Nanobody variants against the plasmid stabilization protein ParE

Target, ParE from Methylobacteriaceae: MRLRLTRPAASQLDKVLAYLDRRNPQGARKVQQRLGAAMDLLLHHPFAGSRTARPGIRRLMARPYPYAITYQVAANEIVILGIRHTARRPQP

Starting nanobody: EVQLVESGGGLVQPGRSLTLSCAASGFAFRIYSMGWYRQAPGKQRELVAAINNEGAKYADSVKGRFTISRDNAKNSIYLQMNSLRPEDTALYYCAASFGEGIVLYWGQGTQVTVSS

Backbone model:
Amino acid sequence: MRLRLTRPAASQLDKVLAYLDRRNPQGARKVQQRLGAAMDLLLHHPFAGSRTARPGIRRLMARPYPYAITYQVAANEIVILGIRHTARRPQP
Amino acid sequence: EVQLVESGGGLVQPGRSLTLSCAASGFAFRIYSMGWYRQAPGKQRELVAAINNEGAKYADSVKGRFTISRDNAKNSIYLQMNSLRPEDTALYYCAASFGEGIVLYWGQGTQVTVSS
């Protein structure tokens, strides 16, 4: 099982980490480590995230930090589709 | 725009040395693990060397011959390749990694050919 990020997901991750690094370098490293651990969890447990309203797309929370990882499971790979801040609830 | 630009590849004789460079831009370089991967024709891409805040690691096949280094001020990594062998012939890629070997960004690659 392999894991890759789409270009939008990689950009979202970089923006999150760069913003945090500028303000709180120690906090940025902790968030980086937690997001890395979350993705490693998905390599071993591809279905650990919750189903979403979109077929085939799952969501894993990076607790205790306010970030969610959206992803899909393909044949031999996990595709990270996005990394988003969860402090604001979207309305349908 | 994210860029990883490798340089320093070429044709060299066995037993000689070569230094690869990778210049990075467009992302927060200092917070990622950086590394070199290689792919020979017909083979899978493999990790050669990686470097993070805790140190460097190497594939067994290059240990003692290759040295990875990092310059955060220049947003660059380097691979010093000594005692080159024909089996080191490959396309060498610079990579920025997240977590345990999750590569976010790849370079285009630079060819290293070790031949008489």
């Amino acid at each position: 099982m392999r894991l890759r990020l789409t270009r939008p997901a990689a950009s979202q991750l970089d923006k999150v980490l760069a913003y945090l690094d500028r303000r709180n370098p120690q906090g940025a490293r902790k968030v980086q480590q937690r997001l890395g651990a979350a993705m490693d969890l998905l390599l071993h447990h591809p279905f650990a995230g919750s189903r979403t309203a979109r077929p085939g797309i799952r969501r894993l929370m990076a607790r205790p930090y306010p970030y969610a990882i959206t992803y899909q499971v393909a044949a031999n790979e996990i595709v990270i589709l996005g990394i988003r801040h969860t402090a604001r609830r979207p309305q349908p | 725009e994210v860029q990883l630009v490798e340089s320093g590849g070429g044709l060299v004789q066995p037993g000689r040395s070569l230094t690869l460079s990778c210049a990075a831009s467009g992302f927060a370089f200092r917070i990622y693990s950086m590394g070199w991967y290689r792919q020979a024709p017909g083979k899978q891409r493999e990790l050669v060397a990686a470097i993070n805040n805790e140190g460097a690691k190497y594939a067994d096949s290059v240990k003692g011959r290759f040295t990875i280094s990092r310059d955060n001020a220049k947003n660059s990594i380097y691979l010093q390749m000594n005692s080159l062998r024909p089996e080191d012939t490959a396309l060498y890629y610079c990579a920025a990694s997240f977590g345990e070997g999750i590569v976010l960004y790849w370079g285009q690659g630079t060819q290293v050919t070790v031949s008489s």

The site was a largely helical surface of ParE, with a hydrophobic patch (Leu13, Leu17, Met39, and strand residues Leu3 and Leu5) and the acids Asp14, Asp21 and Asp40. The binder's CDR1 lay near target Asp14 and Asp21, while CDR3 covered much of the patch. Numbering is sequential along each chain. Every structure and outcome here was computed, and none was measured. Each step changed the parent, meaning the best design so far.

1. A28H changed a CDR1 alanine that rested on target Ala18 and made a backbone hydrogen bond to Asp14. The variant was predicted to be a far better binder and became the parent. Histidine kept those contacts and also packed against and hydrogen-bonded to target Asp21, which probably explained the gain.

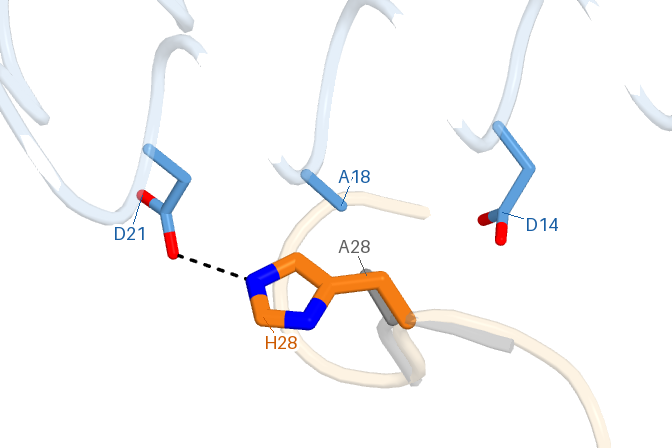
A28H beside target Asp14, Ala18 and Asp21, with the old side chain gray, the new one orange and target residues blue. Dashes in these pictures mark polar contacts in a single prediction; the text follows the consensus of the predictions, so the two can differ.

2. R30F+Y32F+E100A+L104A replaced residues that touched target Asp21, Asp14, Asp40 and Leu5, respectively. This binder was predicted to hold ParE far more loosely and was dropped. It could not be placed reliably. Losing a salt bridge, a hydrogen bond and packing may all have contributed.

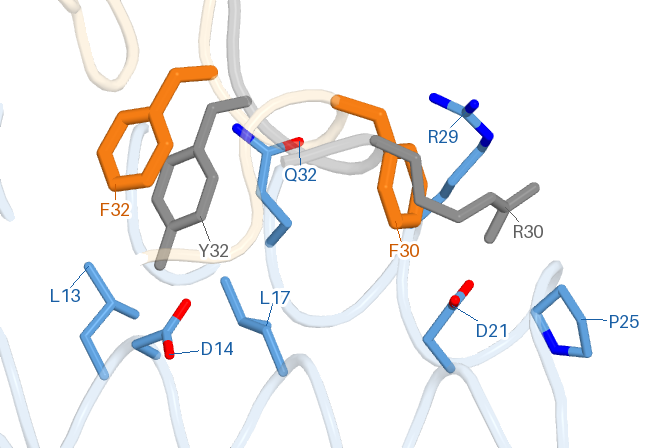
R30F+Y32F near target Asp14, Leu17, Asp21 and Arg29.

3. H28Q replaced the histidine contacting target Asp14, Ala18 and Asp21. Once it was introduced, predicted binding became far weaker, so histidine stayed. No dependable complex emerged. Glutamine can also donate hydrogen bonds, which suggested that shape mattered as well as polarity.

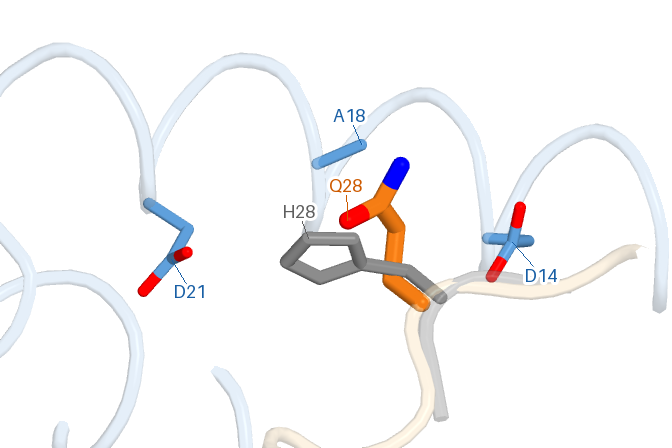
H28Q beside target Asp14, Ala18 and Asp21.

4. R30S changed the CDR1 arginine that formed a salt bridge with target Asp21. The computed outcome was a large loss, and arginine was retained. The binder's placement became uncertain, plausibly because a short, neutral serine could not replace the charge pairing.

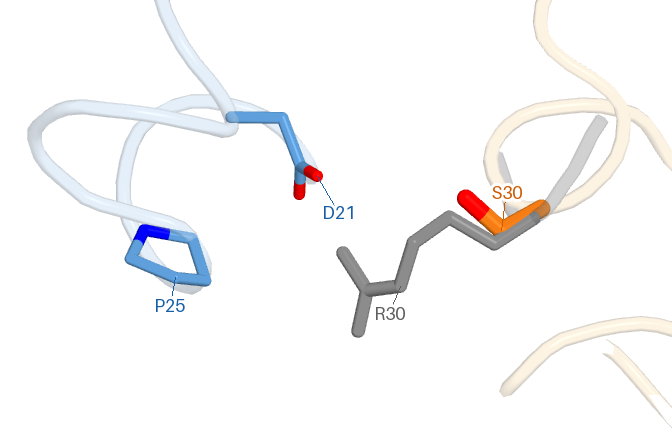
R30S near target Asp21 and Pro25.

5. E100W replaced a CDR3 glutamate lying against target Asp40. For this variant, predicted affinity fell, and the parent stood. Tryptophan found no stable contact, so its bulky ring probably suited this acidic spot poorly.

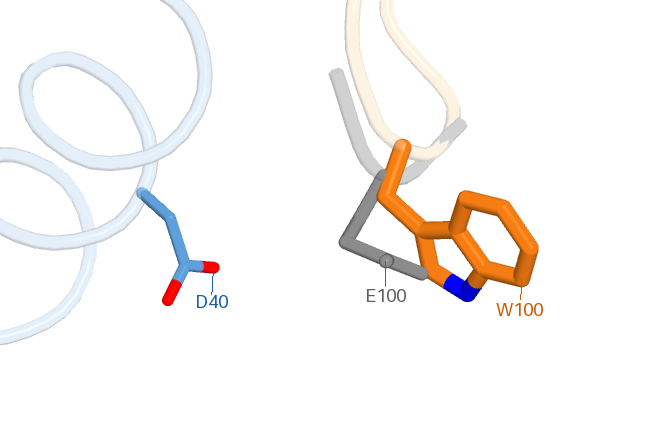
E100W beside target Asp40.

6. I31L changed a CDR1 residue that touched target Leu17 and Asp21 and made a backbone hydrogen bond to Gln32. The result was modelled as a better binder and was carried forward. Leucine kept the same partners, while binder Tyr32 reached target Leu17 and binder Glu100 gained a backbone hydrogen bond to target Asp40. The different branching may have let the loops settle better.

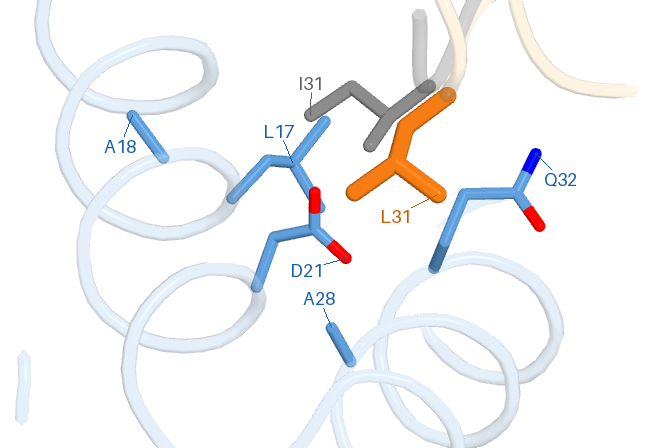
I31L among target Leu17, Asp21 and Gln32.

7. R30F+L31S+N53Q+I102W altered CDR1 residues on target Asp21 and Leu17, a CDR2 asparagine on target Arg29, and a CDR3 isoleucine on target Leu3 and Met39. The variant was expected to bind far more loosely and was discarded. Tryptophan added contacts with target Asp40 and Leu43, but phenylalanine lost the Asp21 salt bridge and serine no longer reached Asp21. The CDR1 losses probably dominated, though no change was isolated.

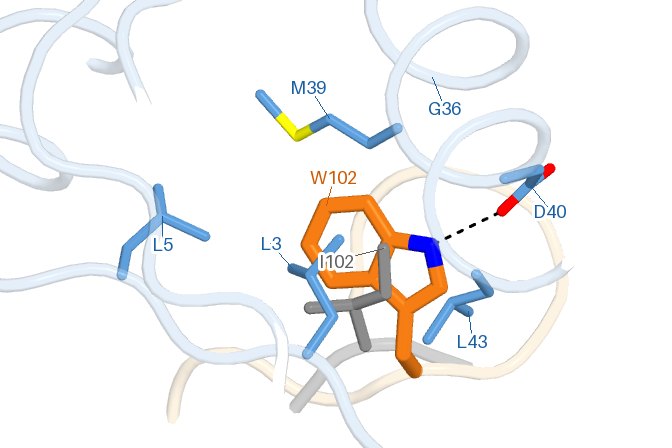
I102W near target Leu3, Met39, Asp40 and Leu43.

8. F98L replaced a CDR3 ring that touched target Leu13, Gln32, Leu35, Gly36 and Met39. With it in place, predicted binding was about the same, and the parent remained. Leucine gave up target Leu35 and Met39, while contacts elsewhere were both gained and lost. The ring therefore seemed dispensable.

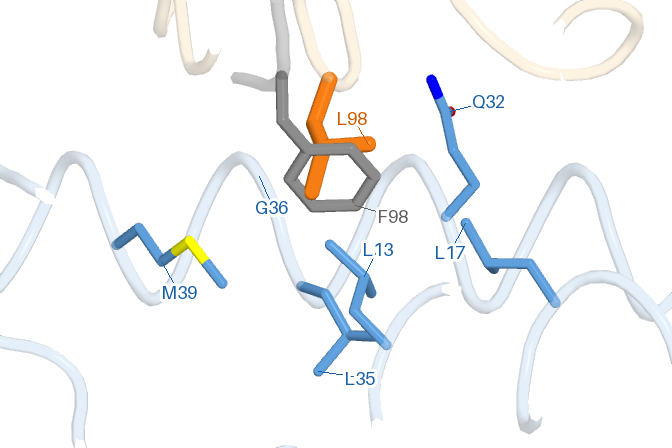
F98L among target Leu13, Gln32, Leu35 and Met39.

9. G99F changed a CDR3 glycine that only grazed target Gly36 and Asp40. The modelled effect on binding was a loss, so glycine stayed. The ring packed against target Gly36 and Met39, but binder Glu100 lost its hold on target Asp40, suggesting that the bulk displaced the loop.

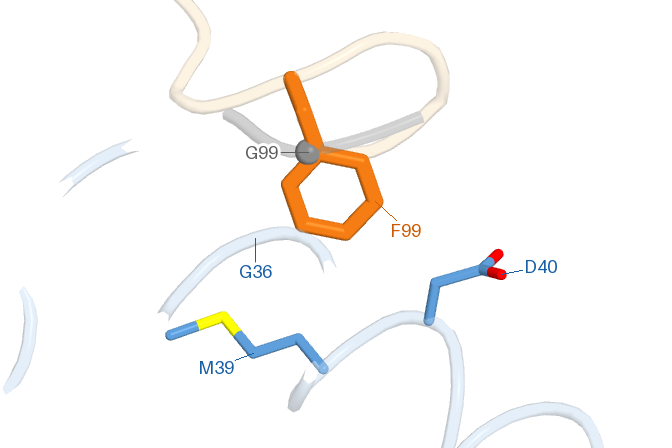
G99F beside target Gly36, Met39 and Asp40.

10. H28K replaced the histidine hydrogen-bonded to target Asp21. Computed affinity fell relative to the parent, which was kept. Lysine preserved the contacts with target Asp14 and Ala18 but missed Asp21. A positive charge alone was apparently no substitute for a well-placed side chain.

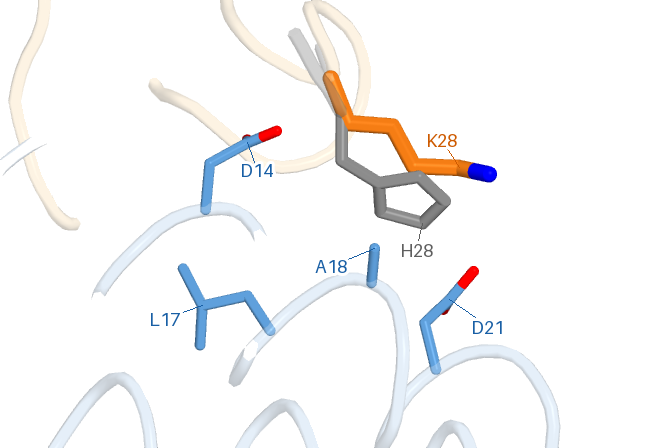
H28K near target Asp14, Ala18 and Asp21.

11. F27M changed a CDR1 phenylalanine that scarcely met target Asp14. The variant was predicted to be a worse binder and was set aside. Methionine was equally peripheral, yet binder Tyr32 and Glu100 lost their hydrogen bonds to the target. The ring may have supported the shape of CDR1.

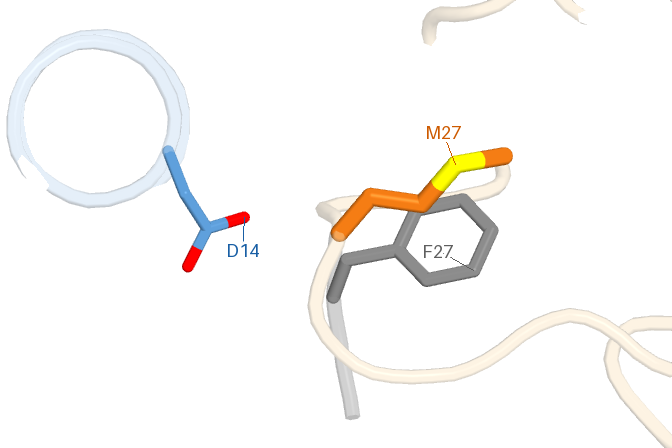
F27M beside target Asp14.

12. F27Y changed that same phenylalanine at the edge of target Asp14. This binder was expected to hold ParE about as well as the parent, which stayed. Contacts were unchanged, consistent with a structural role that either aromatic ring could fill.

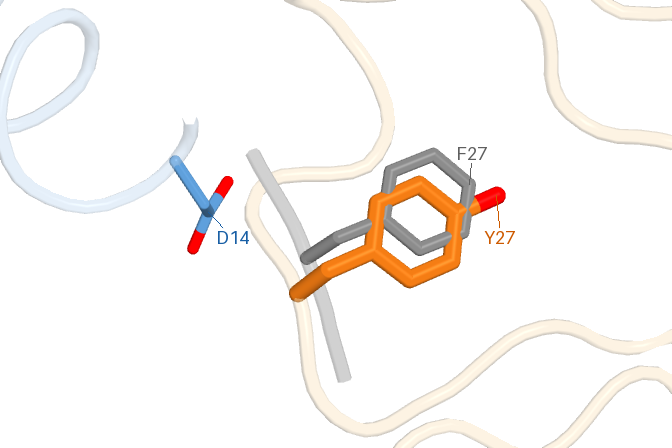
F27Y beside target Asp14.

13. F98V replaced the ring lying across target Leu13, Gln32, Leu35, Gly36 and Met39. Once it was introduced, modelled binding became tighter, giving a new parent. Valine retained only target Gln32 and Gly36, while binder Leu31 gained target Ala28 and binder Tyr105 gained target Ala10. Its own contacts did not explain the improvement, but a side chain more compact than leucine may have eased the overall fit.

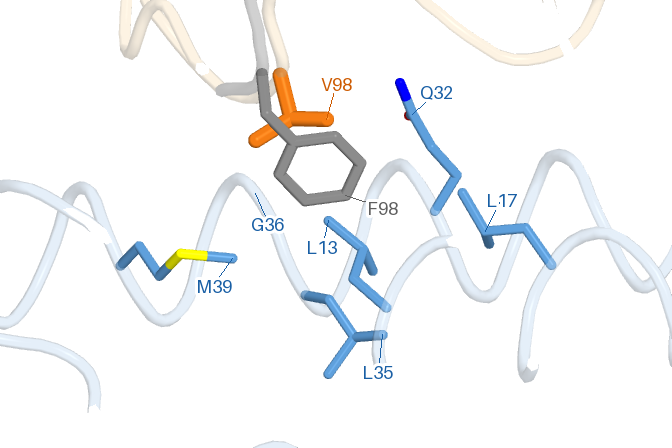
F98V among target Leu13, Gln32, Gly36 and Met39.

14. G99F, now next to binder Val98, replaced the glycine skimming target Gly36 and Asp40. The predicted outcome was a large loss, and the change was dropped. Phenylalanine reached target Leu13, Leu35, Gly36 and Met39, but binder Glu100 again lost its backbone hydrogen bond to target Asp40. The extra packing probably came at the expense of loop geometry.

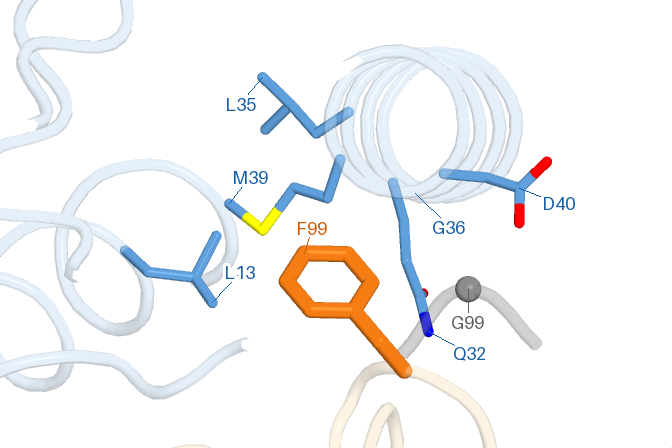
G99F near target Leu13, Leu35, Met39 and Asp40.

15. H28T+E54R+E100T+I102F changed the histidine on target Asp14, Ala18 and Asp21, a CDR2 glutamate brushing target Gln33, the glutamate beside target Asp40, and the isoleucine on target Leu3 and Met39. Predicted affinity rose, and this became the parent. Binder Thr28 added a hydrogen bond to target Asp14 and still touched Asp21, though without hydrogen-bonding to it. Binder Arg54 stayed peripheral. At target Asp40, binder Thr100 exchanged a repulsive charge for a hydrogen bond, and binder Phe102 added packing. These looked helpful, but none could be credited alone.

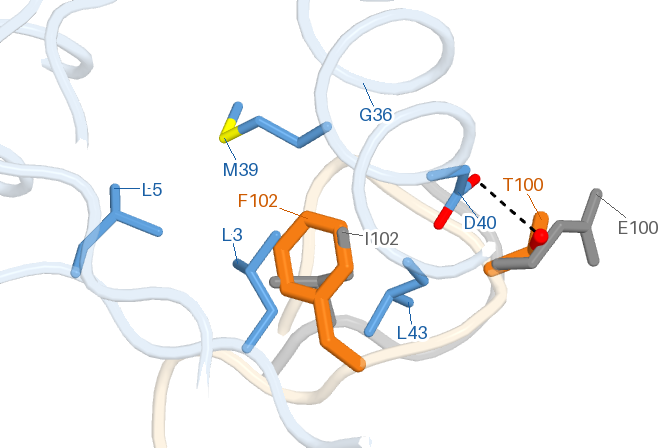
E100T+I102F near target Leu3, Met39 and Asp40.

16. L31I+V98H+G99F+F102I changed the leucine on target Leu17, Asp21, Ala28 and Arg29, the valine on target Leu13 and Gln32, the glycine near target Gly36, and the phenylalanine on target Leu3, Met39 and Asp40. The variant was modelled as a far worse binder and was discarded. No trustworthy arrangement emerged. Earlier steps made G99F and L31I plausible contributors.

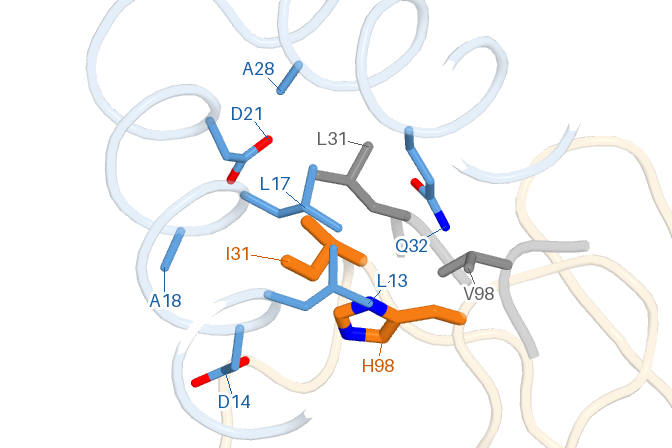
L31I+V98H among target Leu13, Leu17, Asp21 and Gln32.

The best design came from step 15. It carried A28T+I31L+E54R+F98V+E100T+I102F and was predicted to bind far better than the start.

Final sequence: EVQLVESGGGLVQPGRSLTLSCAASGFTFRLYSMGWYRQAPGKQRELVAAINNRGAKYADSVKGRFTISRDNAKNSIYLQMNSLRPEDTALYYCAASVGTGFVLYWGQGTQVTVSS

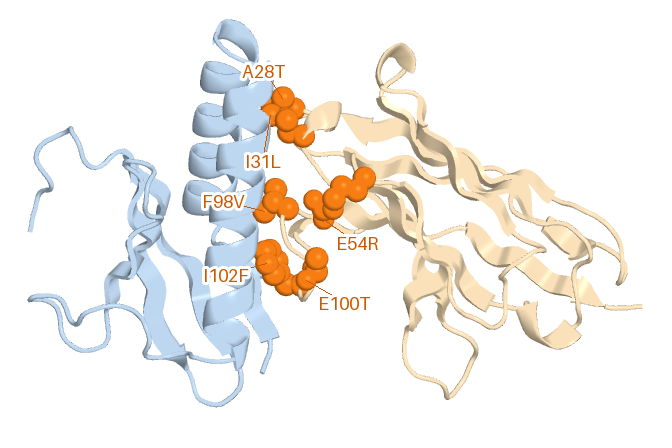
The final complex, with the target pale blue, the binder pale orange and side chains differing from the start as orange spheres.

The predictions favored a binder that paired polar groups with ParE's acids while covering the hydrophobic patch. In CDR1, this meant Arg30 for target Asp21, Tyr32 for target Asp14, Leu31 against target Leu17, and histidine at position 28, or threonine in the final combination. In CDR3, they favored compact Val98 and Gly99. The best design also set Thr100 at target Asp40, Phe102 on target Leu3 and Met39, and Leu104 on target Leu5, although none of these was tested alone. On the binder, the predictions argued against losing Arg30 or the aromatic ring at 27, against glutamine or lysine at 28, and against large rings at 99 or 100, even where a ring added contacts.